# Reading a Helical Minibinder, Mutation by Mutation

The target is a Sel1 repeat family protein from Endonucleobacter; the binder is a 65-residue minibinder.

Target sequence: MVHIKTYFSYALIALLLSSTNSIFCEALEKSPTVKSAVNPSKTILEQITKQLNDKEAKVDLKKSILLLQSLADNGSTEAMLWLGRIYRDVLDESDRDAKKAFSYFKQAGGKEGKNYEAQYELGKAYFYGEGTDRNLISAFLWTSLSLQKNTPVQEKAREQVENLKGMLTDEQLKYAYQLVDNISSLYLSQ

Starting binder: MTAEQLLDLGYAIADLFGDEELKDEVDEVRREYAGASPGEREEIRQYLERKAPEALRRALRAARR

Computed backbone of the complex, before any changes:
């Protein structure tokens, strides 16, 4: 198994994996990094997200969702972001849930969570009407807010803003610019 | 702006600032608009057009807190 590749940084991951692979527990005891991890929540999150980003990786999505839900319940906006992505387009099509995906993106990117990458995903949800009614002004606002920091999606977000400028009327843009300028200067630029 | 565009703007403002009362108002006006005659729809559109600057100012004042 695996193992042979790098893995096993945390007791929680090892516990969940060992319930499916008992022989594997013996290999975990030889990894000091797993035993010395100071913040297991962060390491678990990094391992799950690396696996989800690797198209060749085999991922137990049920276990990943349970771990991510626990992390999200404890305030991890990155876990909320990845739950949104899982329900949108990682699960098999029959198990996808666009409304649940939207709810997680809103939780992560909204006023309390402020996750910039989730704000980009909210903008996409409004642009396509996925889990919410389509709303091009909301798409513009949330995508523009996502540009306050460099993120992995920054170039896609810039392209989407330019696309939306071509789709909105000048009057709509007048309102949208006033909203973005004031929010960026008062809340998000800090 | 069309009534649909004004309703979308009102929703976007309410959503951005977490104003559930404004969300409820927008939803109510959207339902009223859907059931309205053509003349009533133009009256609703004019109402929304007058209210849009006020909704924006209300939201921006709240954001300065």
């Amino acid at each position: 198994m695996v193992h042979i590749k790098t893995y096993f940084s945390y007791a929680l991951i090892a516990l969940l994996l060992s319930s499916t692979n008992s022989i594997f527990c013996e290999a975990l005891e030889k990894s000091p990094t797993v035993k010395s991890a100071v913040n297991p929540s962060k390491t678990i999150l990094e391992q799950i997200t690396k696996q989800l980003n690797d198209k060749e990786a085999k991922v137990d999505l049920k276990k990943s969702i349970l771990l991510l839900q626990s992390l999200a319940d404890n305030g991890s906006t990155e876990a909320m972001l990845w739950l949104g992505r899982i329900y949108r387009d990682v699960l098999d099509e029959s198990d996808r849930d666009a409304k649940k995906a939207f709810s997680y993106f809103k939780q992560a990117g909204g006023k309390e969570g402020k996750n910039y990458e989730a704000q980009y995903e909210l903008g996409k949800a409004y642009f396509y009407g996925e889990g919410t009614d389509r709303n091009l002004i909301s798409a513009f606002l949330w995508t523009s807010l996502s540009l306050q920091k460099n993120t992995p999606v920054q170039e896609k977000a810039r392209e989407q803003v330019e696309n939306l400028k071509g789709m909105l009327t000048d009057e709509q843009l007048k309102y949208a610019y006033q909203l973005v300028d004031n929010i960026s200067s008062l809340y998000l630029s800090q | 702006m069309t009534a649909e565009q004004l309703l979308d703007l009102g929703y976007a403002i309410a959503d951005l600032f977490g104003d559930e009362e404004l969300k409820d108002e927008v939803d109510e006006v959207r339902r009223e608009y859907a059931g309205a005659s053509p003349g009533e729809r133009e009256e609703i559109r004019q109402y929304l057009e007058r209210k849009a600057p006020e909704a924006l100012r209300r939201a921006l004042r709240a954001a300065r807190r």

Every structure and every binding outcome below is computed by a structure prediction model scoring the interface; nothing was measured in a lab.

## 1. F17Y + A55V

What if F17 on helix 1 gains a hydroxyl (F17Y) while A55 on helix 3 grows to valine (A55V)? This variant scores above the start and becomes the running best. F17 packs against the target's L179 and I183; Y17 keeps both contacts and adds a hydrogen bond to the target's N182. Residue 55 has no steady target contact before or after. The new bond may help, but the whole pose also shifts, so the gain can't be assigned to one mutation.

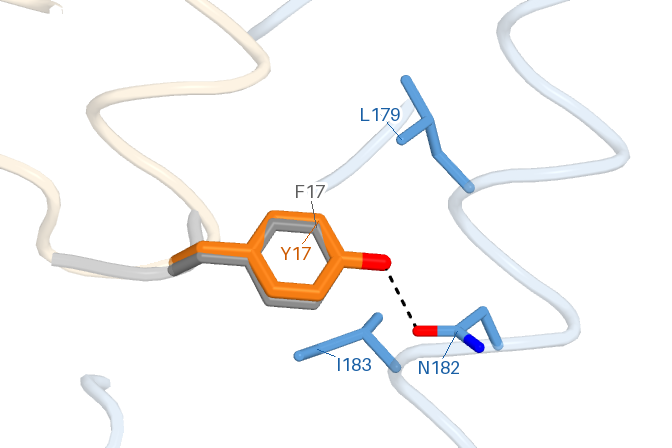
F17Y beside the target's L179, N182 and I183, with the old side chain in gray, the new one in orange and the target in blue. Here and below, any dashes link polar atoms that lie close in one sampled model; the description keeps to bonds found in a majority of the models.

## 2. L9E + Y11D + L16K

Can helix 1 carry charge at three positions, with L9E, Y11D and L16K together? Predicted binding is far weaker, and the running best stays. In that design, L9 packs on the target's I137 and Y175, Y11 packs on and hydrogen-bonds to Y126, and L16 packs on W142 and I183. The model can't place the variant reliably, so no new contacts can be read. A likely reason is that charged side chains are poor replacements for greasy ones against such surfaces.

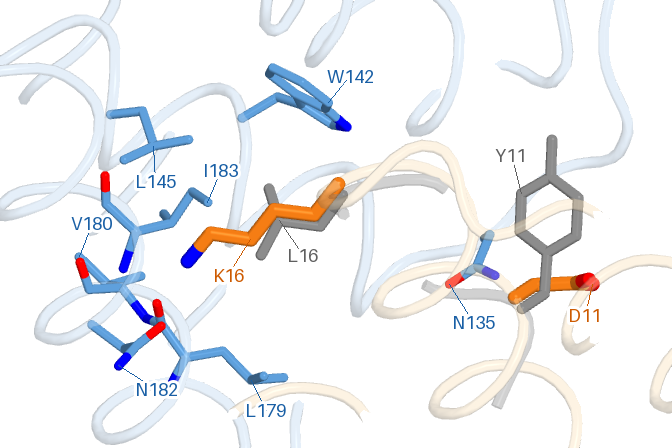
L16K and Y11D laid onto the earlier pose, near the target's W142, I183 and N135.

## 3. D8E + D15M + Y17P + A63G

What do D8E, D15M and Y17P on helix 1 do alongside A63G on helix 3? The variant is predicted to bind far worse and is dropped. Before the change, D15 forms a salt bridge with the target's K106 and hydrogen bonds to Y126 and W142, while the backbone of D8 hydrogen-bonds to N135. Y17 holds L179, I183 and N182; A63 only grazes N182 and L186. The variant has no trustworthy pose. Proline tends to break helices, and methionine can't replace aspartate's charge, so either could plausibly contribute.

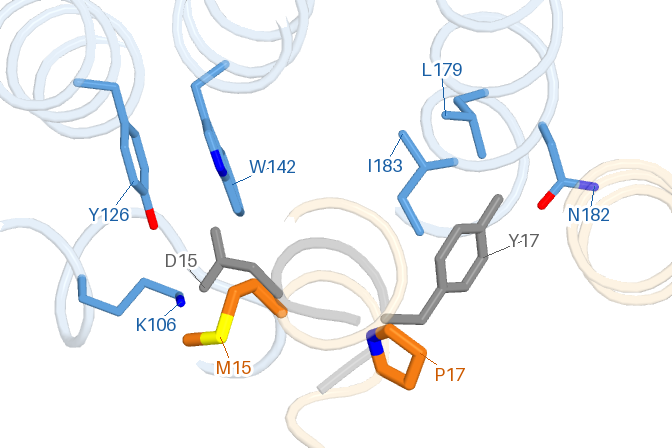
D15M and Y17P laid onto the earlier pose, near the target's K106, Y126, W142 and I183.

## 4. Q5E + Y17E

Does helix 1 accept two glutamates, Q5E and Y17E? Predicted affinity decreases sharply, so the running best is unchanged. Q5 packs on the target's Q172, and Y17 on L179 and I183 with its hydrogen bond to N182. The variant's docking is too uncertain to show what replaces them. The likelier problem is residue 17, where a negative charge would face two greasy side chains, though this pair doesn't separate the two mutations.

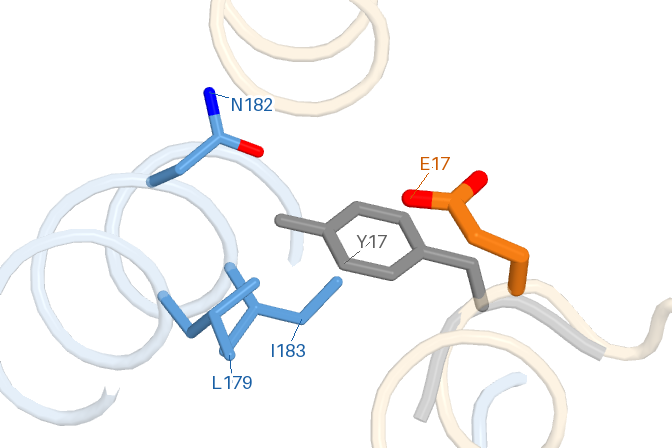
Y17E laid onto the earlier pose, near the target's L179, N182 and I183.

## 5. P53Q + A63T

What about two polar changes on helix 3, P53Q and A63T? The variant scores below the running best, which stays in place. Residue 53 makes only a glancing contact with the target's Y175 either way. T63 packs on N182 more firmly than A63 did, but the pose shifts and Y17 loses both its packing on L179 and its hydrogen bond to N182. The local gain probably doesn't repay that loss.

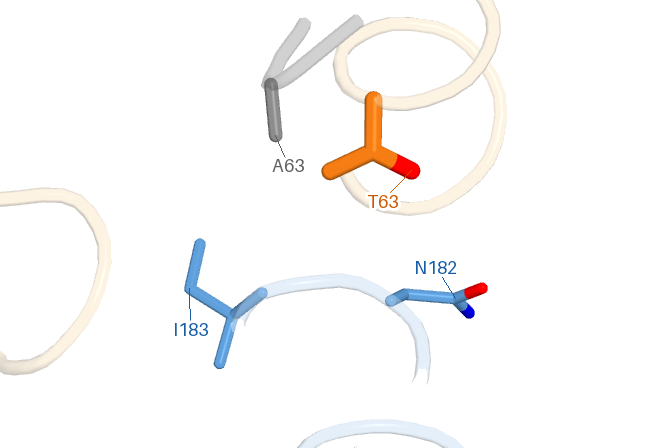
A63T beside the target's N182 and I183.

## 6. M1E + L56H + A63I

Can M1E at the leading loop work with L56H and A63I on helix 3? Together they are predicted to be very harmful, and the variant is set aside. M1 packs on the target's E171, Q172 and Y175, and its backbone hydrogen-bonds to E171; E1 keeps only a faint touch on E171. H56 likewise has weaker contacts than L56, losing Y175. I63 does gain packing on N182 and I183, but Y17 loses its bond to N182. Placing a glutamate beside the target's own glutamate is a plausible source of repulsion.

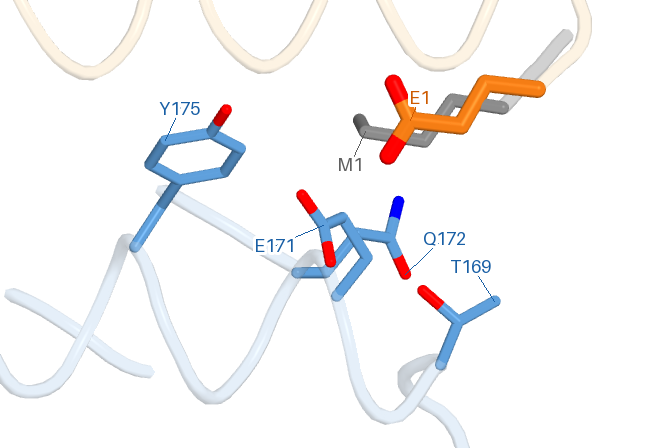
M1E beside the target's T169, E171, Q172 and Y175.

## 7. Q5E + D15Q + L56Q + L60R

How does the interface respond to Q5E and D15Q on helix 1 plus L56Q and L60R on helix 3? It scores far below the running best, which is kept. Q15 loses the salt bridge with the target's K106 and the hydrogen bonds to Y126 and W142, leaving only light contacts. E5 touches Q172 weakly, Q56 keeps Y175 but loses L179, and R60 still packs on N182. The missing charge pair at 15 is a reasonable suspect, since glutamine is neutral, but four mutations share the result.

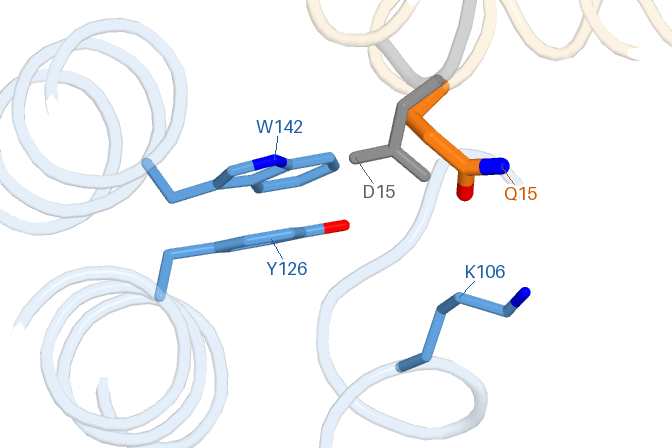
D15Q beside the target's K106, Y126 and W142.

## 8. L7I + D8N + L9P + Y17F

Would helix 1 tolerate L7I, D8N, L9P and Y17F at once? Predicted binding is much weaker, and nothing is carried forward. L7 has no steady target contact, but D8 sits against the target's N135, L9 against I137 and Y175, and Y17 against L179, I183 and N182. No reliable complex emerges for the variant. Proline within a helix is the most obvious hazard, so this result says little about Y17F itself.

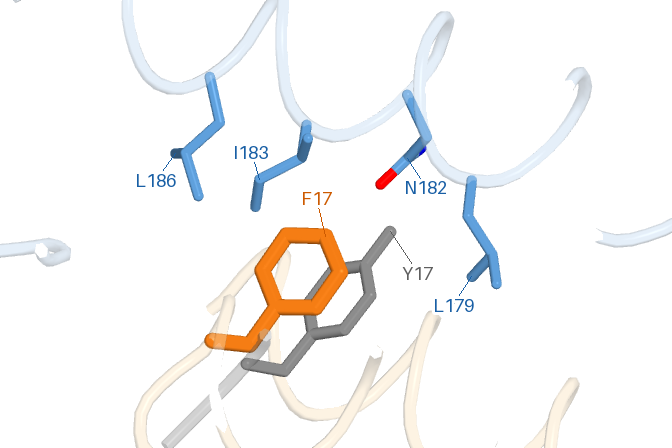
Y17F laid onto the earlier pose, near the target's L179, N182, I183 and L186.

## 9. L16V + Y17F + L60I

What if L16V and Y17F on helix 1 are joined by L60I on helix 3? This one scores above the running best and replaces it. V16 keeps the target's W142 and I183, adds L141, and its backbone hydrogen-bonds to Y187. F17 gives up the bond to N182 but keeps L179 and I183 and gains L186. I60 still packs on N182, while R64 now hydrogen-bonds to that residue. Broader greasy packing may outweigh the lost hydroxyl, although the three mutations aren't tested apart.

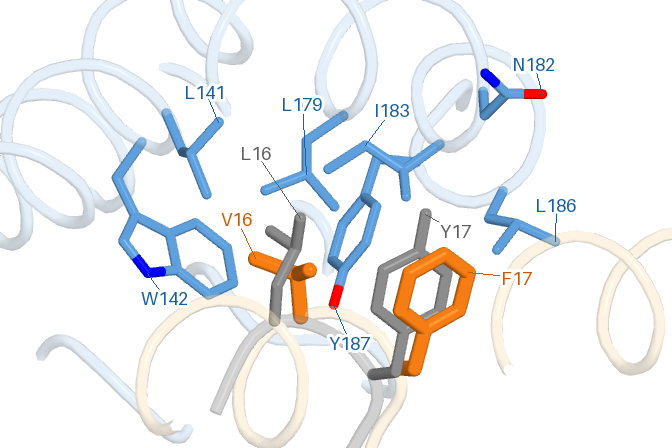
L16V and Y17F beside the target's L141, W142, I183, L186 and Y187.

## 10. A12P + D15L + L56K + I60L

Can the new running best absorb A12P and D15L on helix 1 with L56K and I60L on helix 3? It is predicted to bind far worse, so the previous design remains. There, A12 packs on the target's I137 and S138, D15 pairs with K106, L56 covers Y175, Q178 and L179, and I60 packs on N182. The variant yields no dependable arrangement. Losing the acid opposite K106 and putting proline in a helix are both plausible causes; I60L merely restores the starting residue.

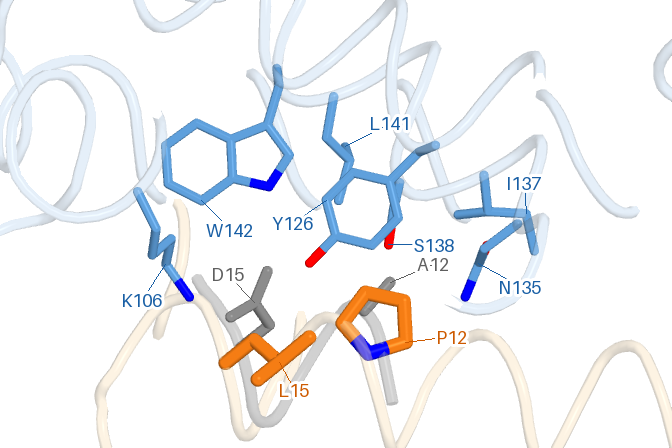
D15L and A12P laid onto the earlier pose, near the target's K106, Y126, I137 and S138.

## 11. M1R + D15N + F17N + I60T

How about M1R in the loop, D15N and F17N on helix 1, and I60T on helix 3? Predicted affinity falls steeply, and the running best holds. M1 contacts the target's E171, Q172 and Y175; D15 bridges to K106; F17 packs on L179, I183 and L186; I60 rests on N182. The predicted pose is too unsure to compare. Asparagine has neither aspartate's charge nor phenylalanine's greasy ring, which may explain part of the loss.

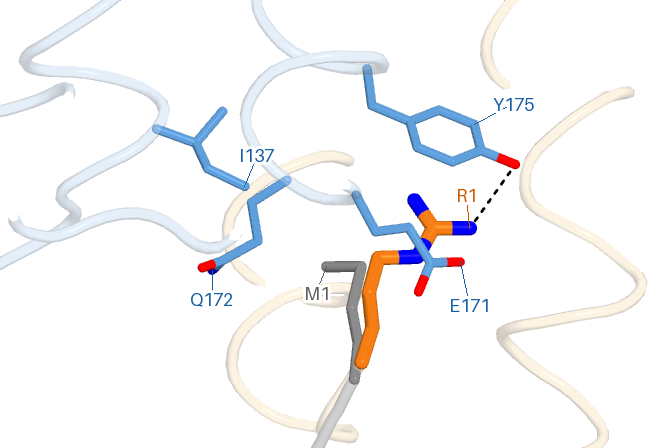
M1R beside the target's I137, E171, Q172 and Y175.

## 12. Q5M + L9W + F17M + A52G

Does more bulk on helix 1, through Q5M and L9W, work with F17M and with A52G on helix 3? The variant scores far below the running best and is discarded. Contacts do grow locally: M5 adds the target's I137, and W9 adds Q172 and A176. But the pose shifts, M17 loses L179 and I183, L56 loses L179, and M1 loses its backbone bond to E171. Extra contact at one end apparently doesn't compensate for weaker packing elsewhere.

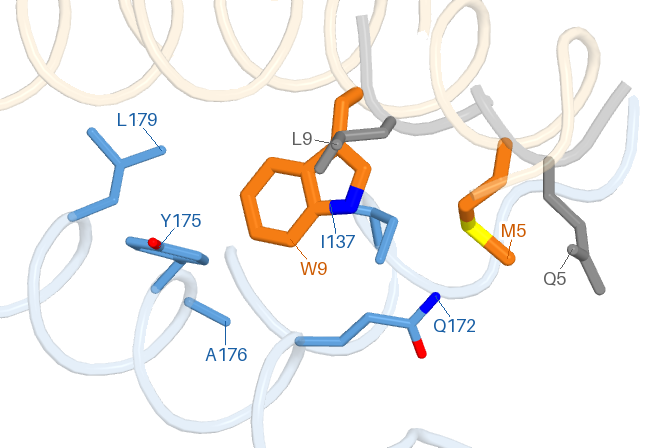
L9W and Q5M beside the target's I137, Q172, Y175 and A176, with the old binder laid onto the new pose.

## 13. L9Y + K23R + R64F

What do L9Y on helix 1, K23R on helix 2 and R64F near the end of the chain do? Together they are predicted to be harmful, and the running best stays. Y9 still packs on the target's I137 and Y175. R23 no longer sits near K106, whose like charge K23 had faced. F64 swaps a hydrogen bond to N182 for packing on L186, while A12 loses I137 and L56 loses Y175. Those losses may matter, but the contacts don't single out a culprit.

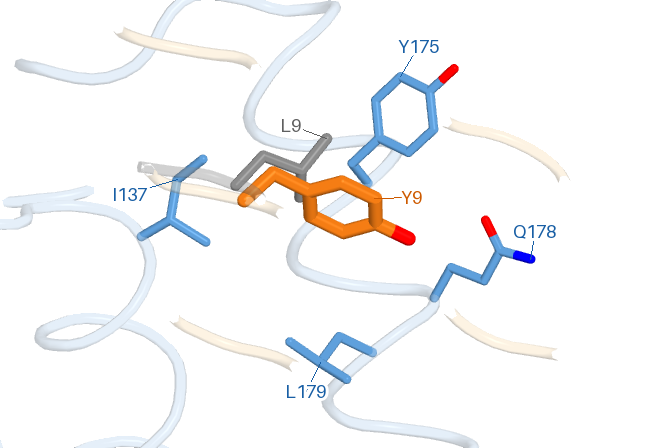
L9Y beside the target's I137, Y175, Q178 and L179.

## 14. Q5E + G10I + P53V + L56F

Can Q5E and G10I on helix 1 combine with P53V and L56F on helix 3? Predicted binding is stronger, and this variant becomes the running best. E5 still packs on the target's Q172, I10 has no steady contact, and V53 only brushes Y175. F56 keeps Y175, Q178 and L179, while the unchanged A63 now packs on N182 and I183. Hydrogen bonds from M1 to E171 and from Y11 to Y126 disappear. An aromatic ring suits the greasy, aromatic surface near 56, but the contacts don't fully explain the gain.

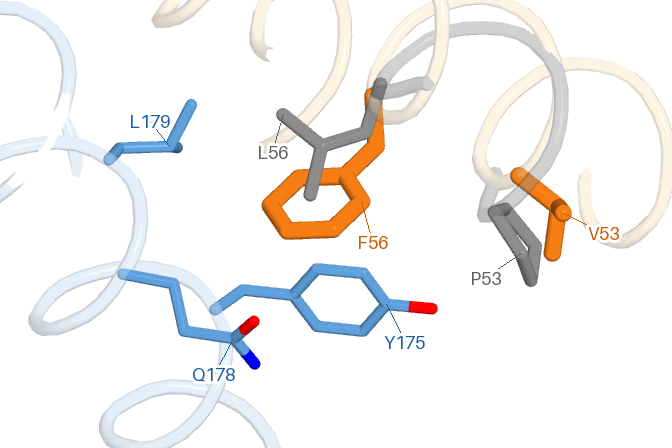
L56F and P53V beside the target's Y175, Q178 and L179.

## 15. F56L + A63L

What if F56 returns to leucine (F56L) while A63 grows to leucine (A63L)? The variant is predicted to bind worse and isn't kept. L56 holds the target's Y175 and L179 but loses Q178. L63 keeps N182 and I183 and adds L186, yet R64 loses its hydrogen bond to N182. The smaller side chain at 56 may cover less surface, though the change at 63 could be equally responsible.

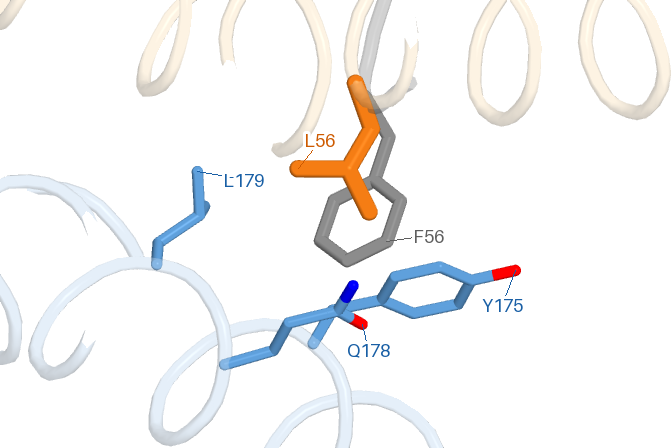
F56L beside the target's Y175, Q178 and L179.

## 16. A12R + V16L + F17W

Is there room on helix 1 for A12R, V16L and F17W? Predicted affinity decreases greatly, and the running best is retained. A12 packs on the target's I137 and S138, V16 on L141, W142 and I183, and F17 on I183 and L186. The variant has no pose firm enough to interpret. Since leucine at 16 was present in earlier, workable designs, the larger side chains at 12 and 17 seem likelier trouble, perhaps through crowding.

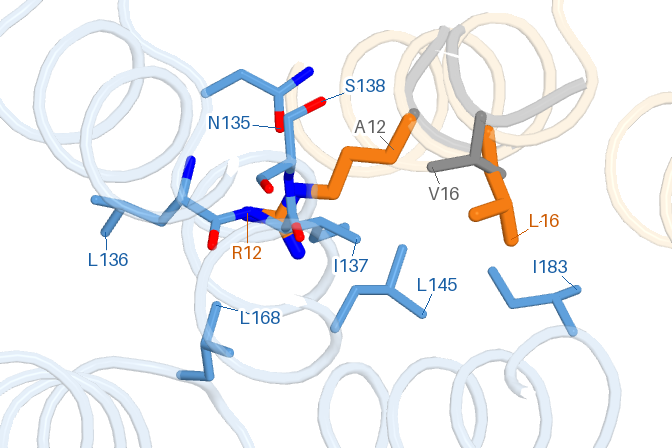
V16L and A12R laid onto the earlier pose, near the target's I137, S138 and I183.

## What this target wants

The overall best is the variant from trial 14, predicted to bind far better than the start. It carries Q5E, G10I, L16V, P53V, A55V, L56F and L60I, with F17 back as it began.

Final binder: MTAEELLDLIYAIADVFGDEELKDEVDEVRREYAGASPGEREEIRQYLERKAVEVFRRAIRAARR

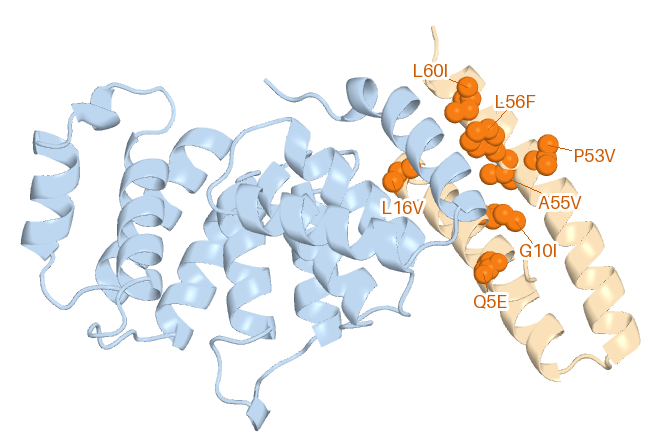
The whole final complex, with the target in pale blue, the binder in pale orange and the side chains that differ from the start as orange spheres.

The predictions favor a greasy face on helix 1. Position 9 does best as leucine, 16 works as leucine or valine, and 17 works as phenylalanine or tyrosine, against the target's I137, Y175, W142, I183 and their neighbors. Position 12 favors small alanine. At 15, keep aspartate to pair with the target's K106: every variant that replaces it does far worse, though always alongside other mutations.

On helix 3, the predictions favor a greasy residue at 56, perhaps phenylalanine, and leucine or isoleucine at 60. Alanine at 63 is the safest choice so far, since larger residues there gain contacts but never arrive in a better variant. Position 5 is less clear: glutamate appears in both losing and winning company.

Avoid prolines within helix 1, charges at 9, 16 and 17, and polar or charged replacements at 56. Most of these warnings come from combined mutations, so single changes would be the best way to test them.